The target is a DUF3224 domain-containing protein from Pseudomonas, possibly a single domain of it: MSITSQKPKNKSTVAIQYLKGEVHHEDFTAKVFSIELINGKWRMFGSKIDAGGTTYKIQLDIPETYKKGVYKLQDHPGIAITYSTTHLEDPLLKYVGQGLLDLIEVDADNRHVSGGLAGGITKEDGDGRVFTVDFLFSFG

The starting binder is a nanobody of 116 residues: QVQLVESGGGLVQPRGSLRLSCAASGFVVHFATVSWYRQAPGKEREMVSTISKMRGTTNYSDSVKGRFTISRDNAKNTVYLHMNSLKPEDTAVYYCNAEYFYENPWGQGTQVTVSS

Computed backbone of the complex, before any changes:
Amino acid sequence: MSITSQKPKNKSTVAIQYLKGEVHHEDFTAKVFSIELINGKWRMFGSKIDAGGTTYKIQLDIPETYKKGVYKLQDHPGIAITYSTTHLEDPLLKYVGQGLLDLIEVDADNRHVSGGLAGGITKEDGDGRVFTVDFLFSFG
Amino acid sequence: QVQLVESGGGLVQPRGSLRLSCAASGFVVHFATVSWYRQAPGKEREMVSTISKMRGTTNYSDSVKGRFTISRDNAKNTVYLHMNSLKPEDTAVYYCNAEYFYENPWGQGTQVTVSS
């Protein structure tokens, strides 16, 4: 049995945002985060930039009507995941995704959304080759 | 509601084998770090094995290394502990625990008894 009797009563006021996992077996840890409510959807992204100036971005679009739950994205066309790269502001590649979303917390009052996604992405207008994605996220 | 339910315990002879199951509901086990703990009568609860969220990196206490294997089946949303070469000192109640964001559910425990 674990009982914590000496912890401070004030909870940490932490605005910790993260998007962390893998894209096609390569580690992805976002350094820049955004969450906005746009046209009835939470638009969220995490991004990073490499030494060569390429920006890598994972974006989630989730209608605000979705609550805590597990969703197959093929059954929920309003939920979208995209992965894109941009080099020095010039777009390079864009991928769209499918998979399993585990939406753990949706707190509209505090603009906080968290969960996990595991699935695959395919290049937009490409040959259908699937790249795996697997990440946890927390925005807001 | 997040929940874990253990099963598979029982009475077994020394050098025997058992497979414990930790079935998860209310969350996707792939995104959780899941650990097995055990507690023998009169002893403190101790970690036995863990499997990390996502990548599934495994770790074992020294007392069970080479004898126990932890694994995860995402299709069944279940974590297993396969126990081989069981010894009387493995007798304990075995618990699973998950760490998933702010949720830290424990199962109810399953008794493993290795006859002496």

The site lies mostly on target strands, where hydrophobic L100, I104, A118 and L136 and the small G115 and G116 sit among acidic D102 and D134. Target loops add two more acids, E22 and D27. All three CDRs of the nanobody reach this surface. Numbering runs sequentially along each chain, without an antibody scheme.

All structures and outcomes here come from computation, and none has been measured. Each trial mutates the incumbent, the best design so far, and is compared with it.

## Trial 1: F31T/R55K

In CDR1, F31 lies against target D102, G116, L117, A118 and L136, while R55 in CDR2 forms salt bridges with target E22 and D27. What F31T/R55K produces is far weaker predicted binding.

The variant has no reliable pose. Threonine covers much less surface than phenylalanine, and lysine bridges two acids less readily than arginine, so either could be responsible.

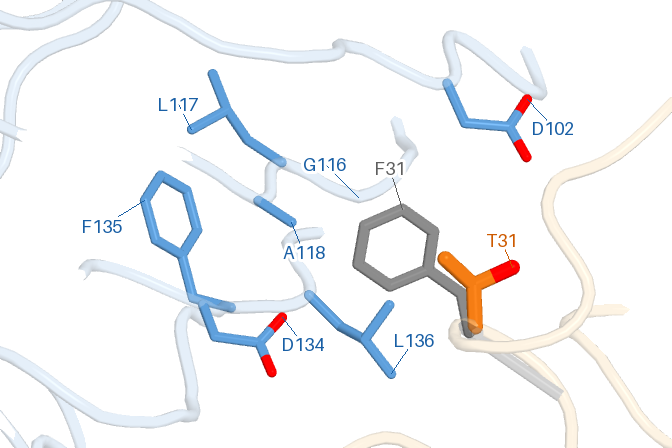
F31T, overlaid on the incumbent's pose near target D102, G116, A118 and L136, with the old side chain gray, the new one orange and target residues blue. Throughout, dashed lines are the polar contacts of just the one model drawn; a bond that most other predictions lack is treated as absent in the text.

## Trial 2: V28Y/F101L

V28 in CDR1 touches target V70, L100 and D102, and its backbone hydrogen-bonds to that aspartate. F101 in CDR3 meets target Y18, S114, G115 and L136. Following V28Y/F101L, the target is predicted to be bound far worse than by the incumbent.

No convincing complex emerges. Tyrosine may crowd the valine's niche, or leucine may be a poor substitute for a flat ring.

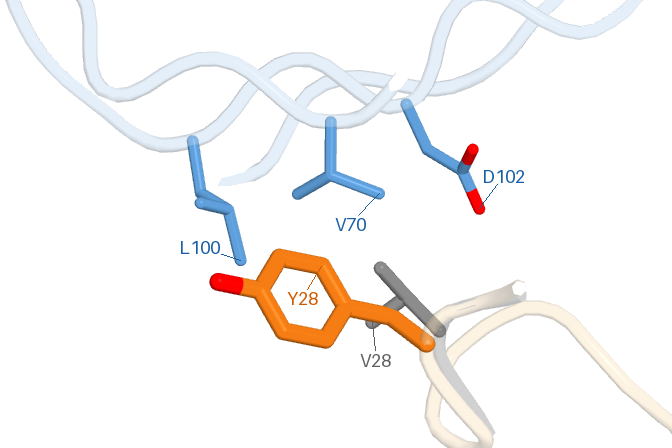
V28Y, overlaid on the incumbent's pose beside target V70, L100 and D102.

## Trial 3: R55K/Y100S

R55 pairs with target E22 and D27, and Y100 in CDR3 hydrogen-bonds to target D102 while resting on I104. One would expect the R55K/Y100S variant to bind far more weakly than the incumbent.

Its placement is uncertain. Serine keeps a hydroxyl but probably lacks the reach, and R55K again cannot be judged separately.

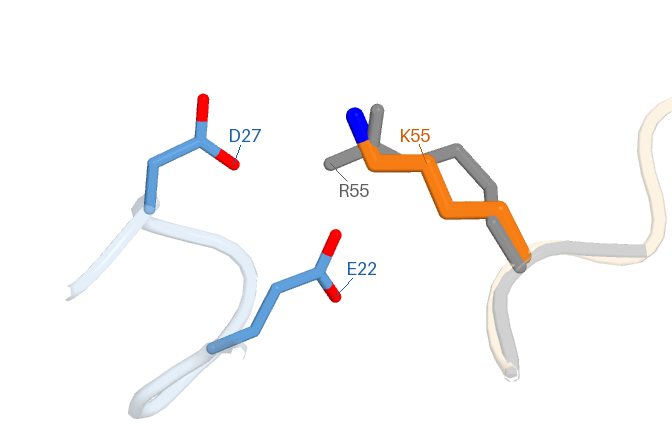
R55K, overlaid on the incumbent's pose with target E22 and D27.

## Trial 4: F31Y/Y100A

Both old rings touch target D102, with F31 also covering G116 to A118 and Y100 leaning on I104. F31Y/Y100A produces a large drop in predicted affinity.

The model cannot dock this variant with confidence. Alanine gives up both ring and hydroxyl, while the hydroxyl added at 31 may be awkward to bury.

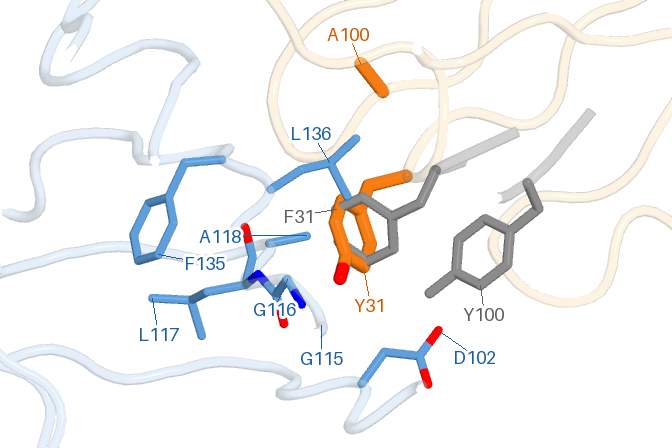
F31Y/Y100A near target D102, G116, A118 and L136.

## Trial 5: M54L/Y102N

M54 in CDR2 sits on target D134, F135 and L136, and the binder's Y102 in CDR3 only grazes target I104 and E105. Following M54L/Y102N, the target should be bound better, by prediction, and this variant becomes the incumbent.

L54 keeps the same partners, and N102 makes no lasting contact. The less flexible leucine may settle onto the strand at lower cost, or the tyrosine may have been a hindrance.

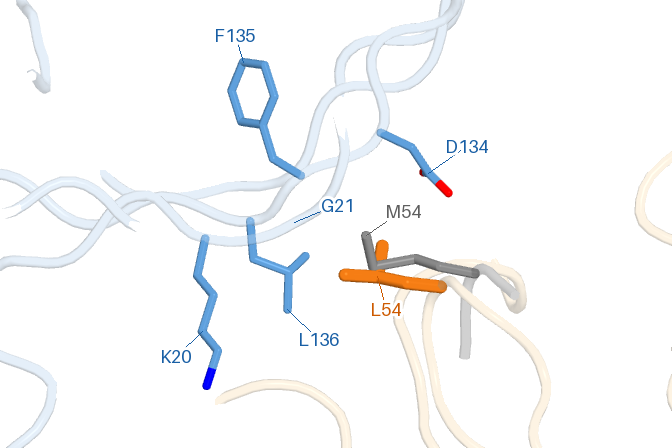
M54L against target D134, F135 and L136.

## Trial 6: E103Q

E103 in CDR3 has no persistent contact with the target. One would expect the E103Q variant to bind about as tightly as the incumbent, which stays.

Glutamine also stays clear of the target, so the charge here seems to matter little.

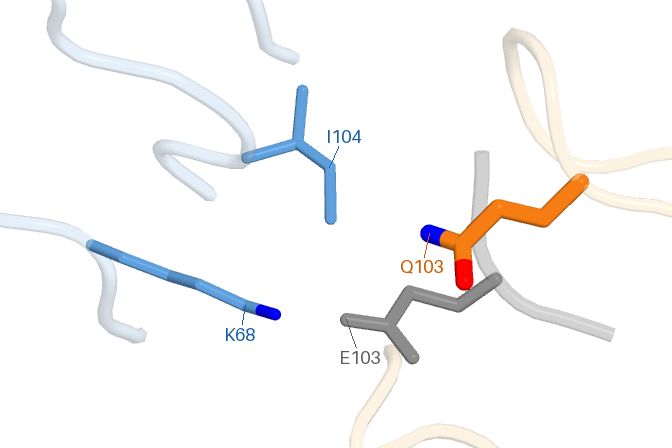
E103Q with target K68 and I104.

## Trial 7: K53S

K53 in CDR2 leans on target L136. What K53S produces is tighter predicted binding, and the mutation is carried forward.

Serine only brushes L136, so added contact cannot explain the gain. Perhaps holding a long, charged side chain against a leucine costs more than it returns.

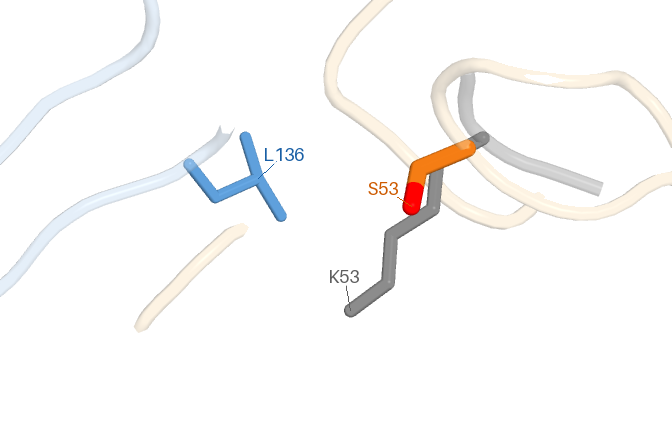
K53S beside target L136.

## Trial 8: F27M/V34I

In CDR1, F27 just reaches target D102, and V34 has no regular partner on the target. Following F27M/V34I, modelled binding is better than the incumbent's, and both mutations are kept.

Neither new residue touches the target consistently, so contacts leave the gain unexplained. One or both might help support the loop.

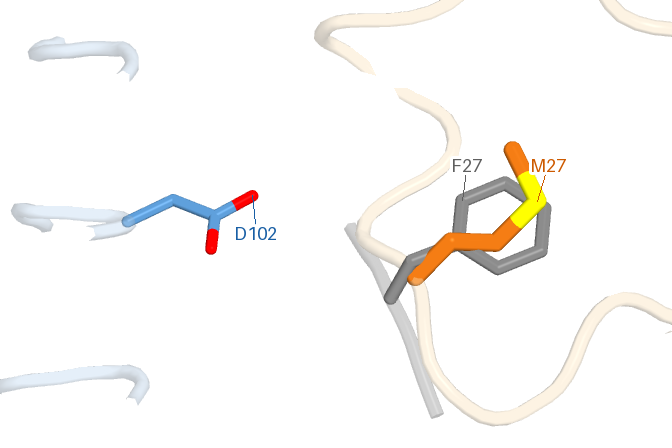
F27M near target D102.

## Trial 9: H30Y/L54M

H30 in CDR1 rests against target D134 and hydrogen-bonds to it, while L54 covers target D134 to L136. One would expect the H30Y/L54M variant to bind more weakly than the incumbent.

Y30 retains the hydrogen bond and adds target A118, and M54 keeps leucine's partners, so the contacts do not account for the loss. A preference for leucine at 54 would fit trial 5 too, but neither trial isolates it.

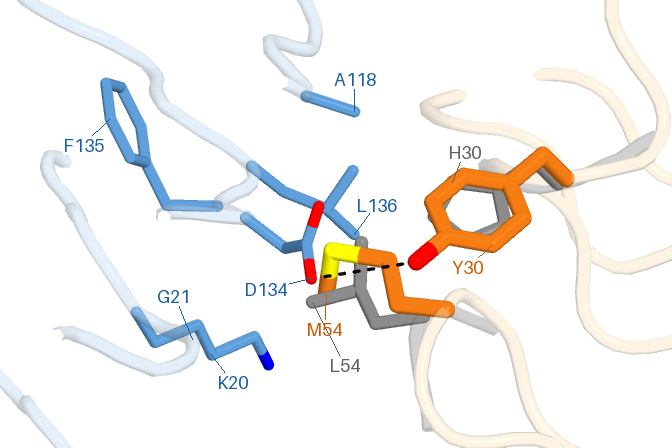
H30Y/L54M with target A118, D134, F135 and L136.

## Trial 10: E103D

E103 still makes no sustained contact with the target. E103D produces essentially unaltered predicted binding, and the incumbent stays.

Aspartate finds no partner either. Shortening this side chain seems as harmless as neutralizing it.

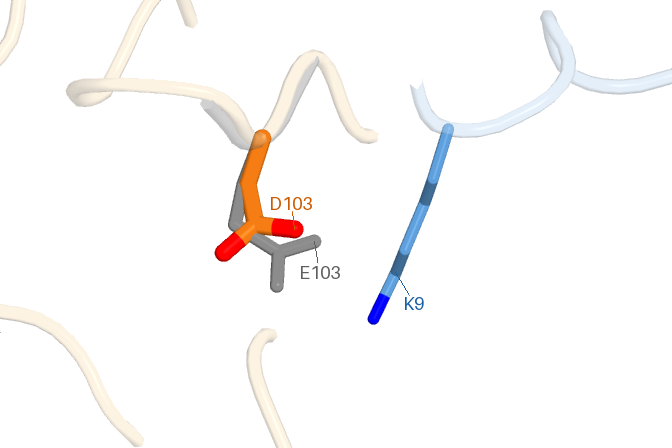
E103D near target K9, with the old binder overlaid on the new pose.

## Trial 11: F31Y/S53D

F31 spans the target from D102 to L136, and S53 lightly touches that same leucine. Following F31Y/S53D, the target is predicted to be bound far worse.

No dependable pose is found. F31Y is shared with trial 4, which casts suspicion on the hydroxyl, though an aspartate beside a leucine on an acid-rich surface could also be costly.

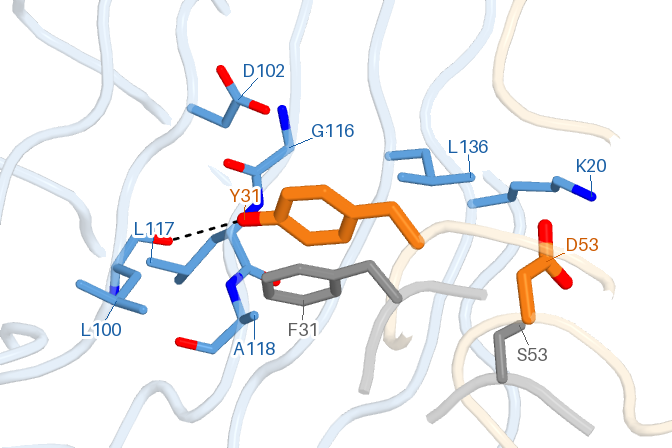
F31Y/S53D near target K20, D102, G116 and L136.

## Trial 12: F31H/Y100Q

F31 covers target G116 to A118, and Y100 contacts target D102 and I104. One would expect the F31H/Y100Q variant to bind far more weakly than the incumbent.

The binder's position is again unresolved. Both replacements can form hydrogen bonds, but they offer less nonpolar surface, which this patch probably needs.

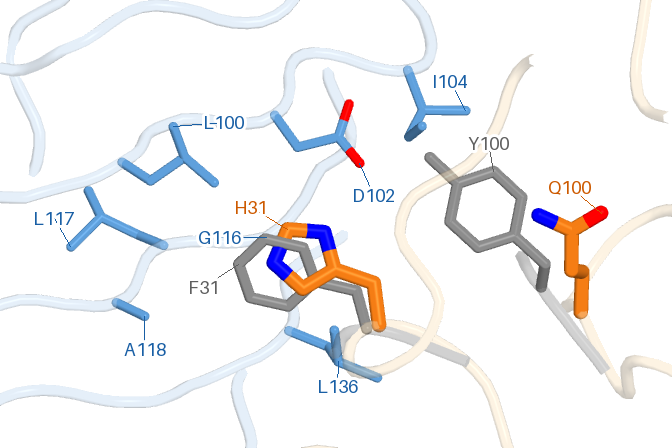
F31H/Y100Q, overlaid on the incumbent's pose near target D102, I104, G116 and L136.

## Trial 13: F31L/S53R

F31 touches target D102, G116 to A118 and L136, the last of which S53 skims. What F31L/S53R produces is much weaker predicted binding.

L31 holds target G116, A118 and L136 but loses D102 and L117, and R53 lies against L136. Nearby, binder H30 picks up target A118 and binder V28 loses its packing on D102, suggesting that CDR1 shifts. Leucine may underfill the ring's space, and arginine may restore the burden suspected for lysine at 53.

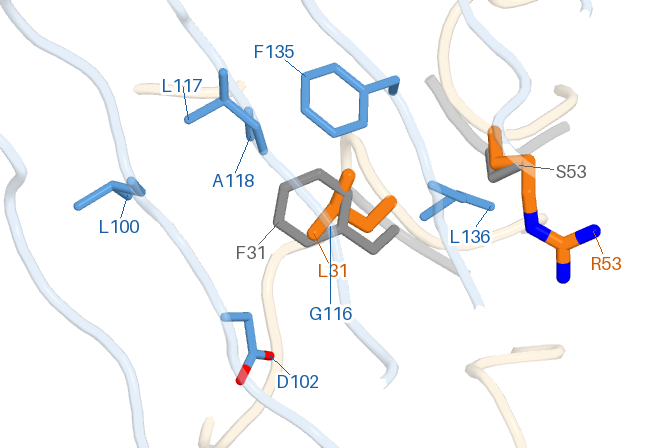
F31L/S53R with target D102, G116, A118 and L136.

## Trial 14: Y100H

Y100 rests on target I104 and hydrogen-bonds to target D102. Following Y100H, the target is predicted to be bound worse than by the incumbent.

Histidine keeps the I104 contact but loses the hydrogen bond, probably because it is too short. As a lone mutation, this gives direct evidence for tyrosine here.

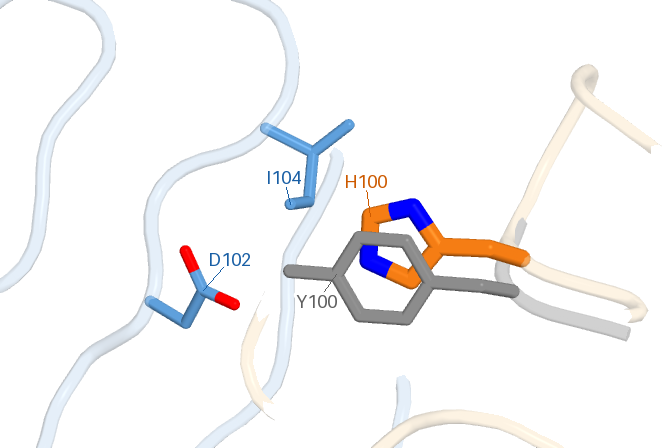
Y100H beside target D102 and I104.

## Trial 15: V28A/L54E

V28 now touches target V70 and D102, and L54 lies along target D134 to L136. One would expect the V28A/L54E variant to bind far more weakly than the incumbent.

There is no trustworthy pose to inspect. Alanine may leave a gap, and glutamate would put a negative charge beside target D134.

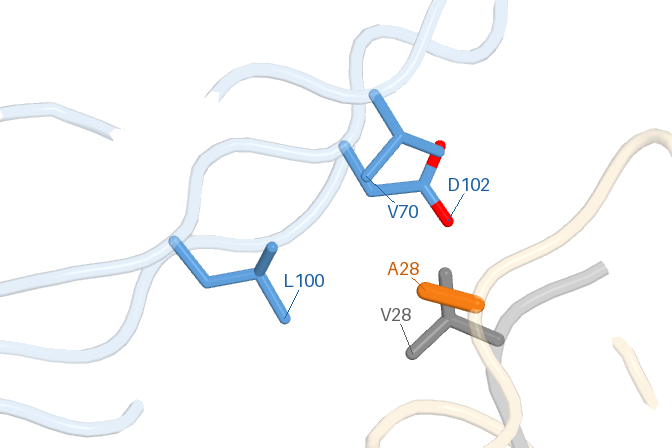
V28A near target V70, L100 and D102.

## Trial 16: V28N/F31I

V28 and F31 flank target D102, with the valine reaching V70 and the ring extending to L136. V28N/F31I produces a large loss of predicted affinity.

The modelled complex is unreliable. Asparagine brings polarity to a nonpolar contact, and branched isoleucine probably cannot lie flat as the ring does.

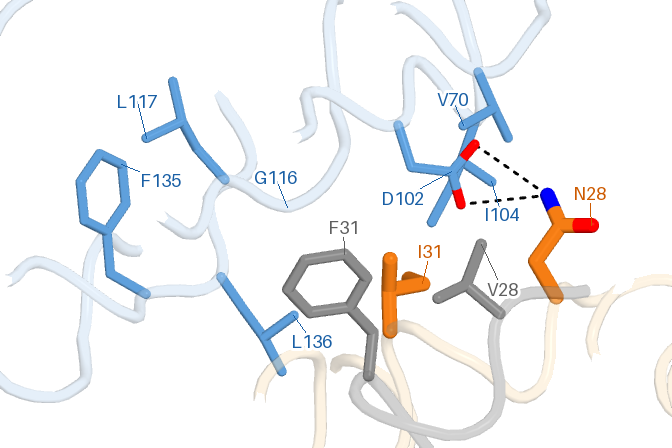
V28N/F31I with target V70, D102, G116 and L136.

## The best design and the target's preferences

The best design comes from trial 8 and carries F27M/V34I/K53S/M54L/Y102N: QVQLVESGGGLVQPRGSLRLSCAASGMVVHFATISWYRQAPGKEREMVSTISSLRGTTNYSDSVKGRFTISRDNAKNTVYLHMNSLKPEDTAVYYCNAEYFNENPWGQGTQVTVSS

Its modelled interface is confident, and it is predicted to bind far better than the starting nanobody.

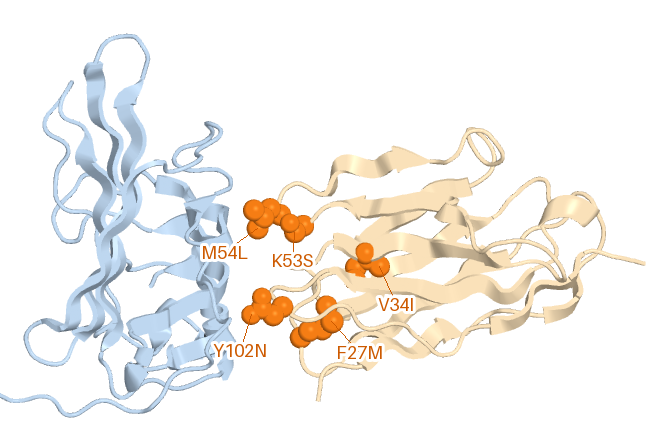
The final complex, with the target pale blue, the binder pale orange and side chains that differ from the start as orange spheres.

The predictions favor preserving the main contacts and tuning their surroundings. At the center, they favor phenylalanine at binder position 31 over target G116 to A118, and tyrosine at 100 to reach D102 while covering I104. The rest of the interface uses a compact valine at 28 against target V70, histidine at 30 for D134, leucine at 54 along D134 to L136, arginine at 55 for E22 and D27, and phenylalanine at 101 on I104, G115 and L136. Apart from Y100, these were changed only in pairs, so their individual importance is inferred.

At the margins, serine is favored over lysine at 53, position 103 accepts glutamate, glutamine or aspartate, and M27, I34 and N102 belong to improved variants without steady target contacts. The predictions argue against replacing the central rings with smaller or more polar side chains and, less directly, against charges at 53 or 54 and changes in size or polarity at 28.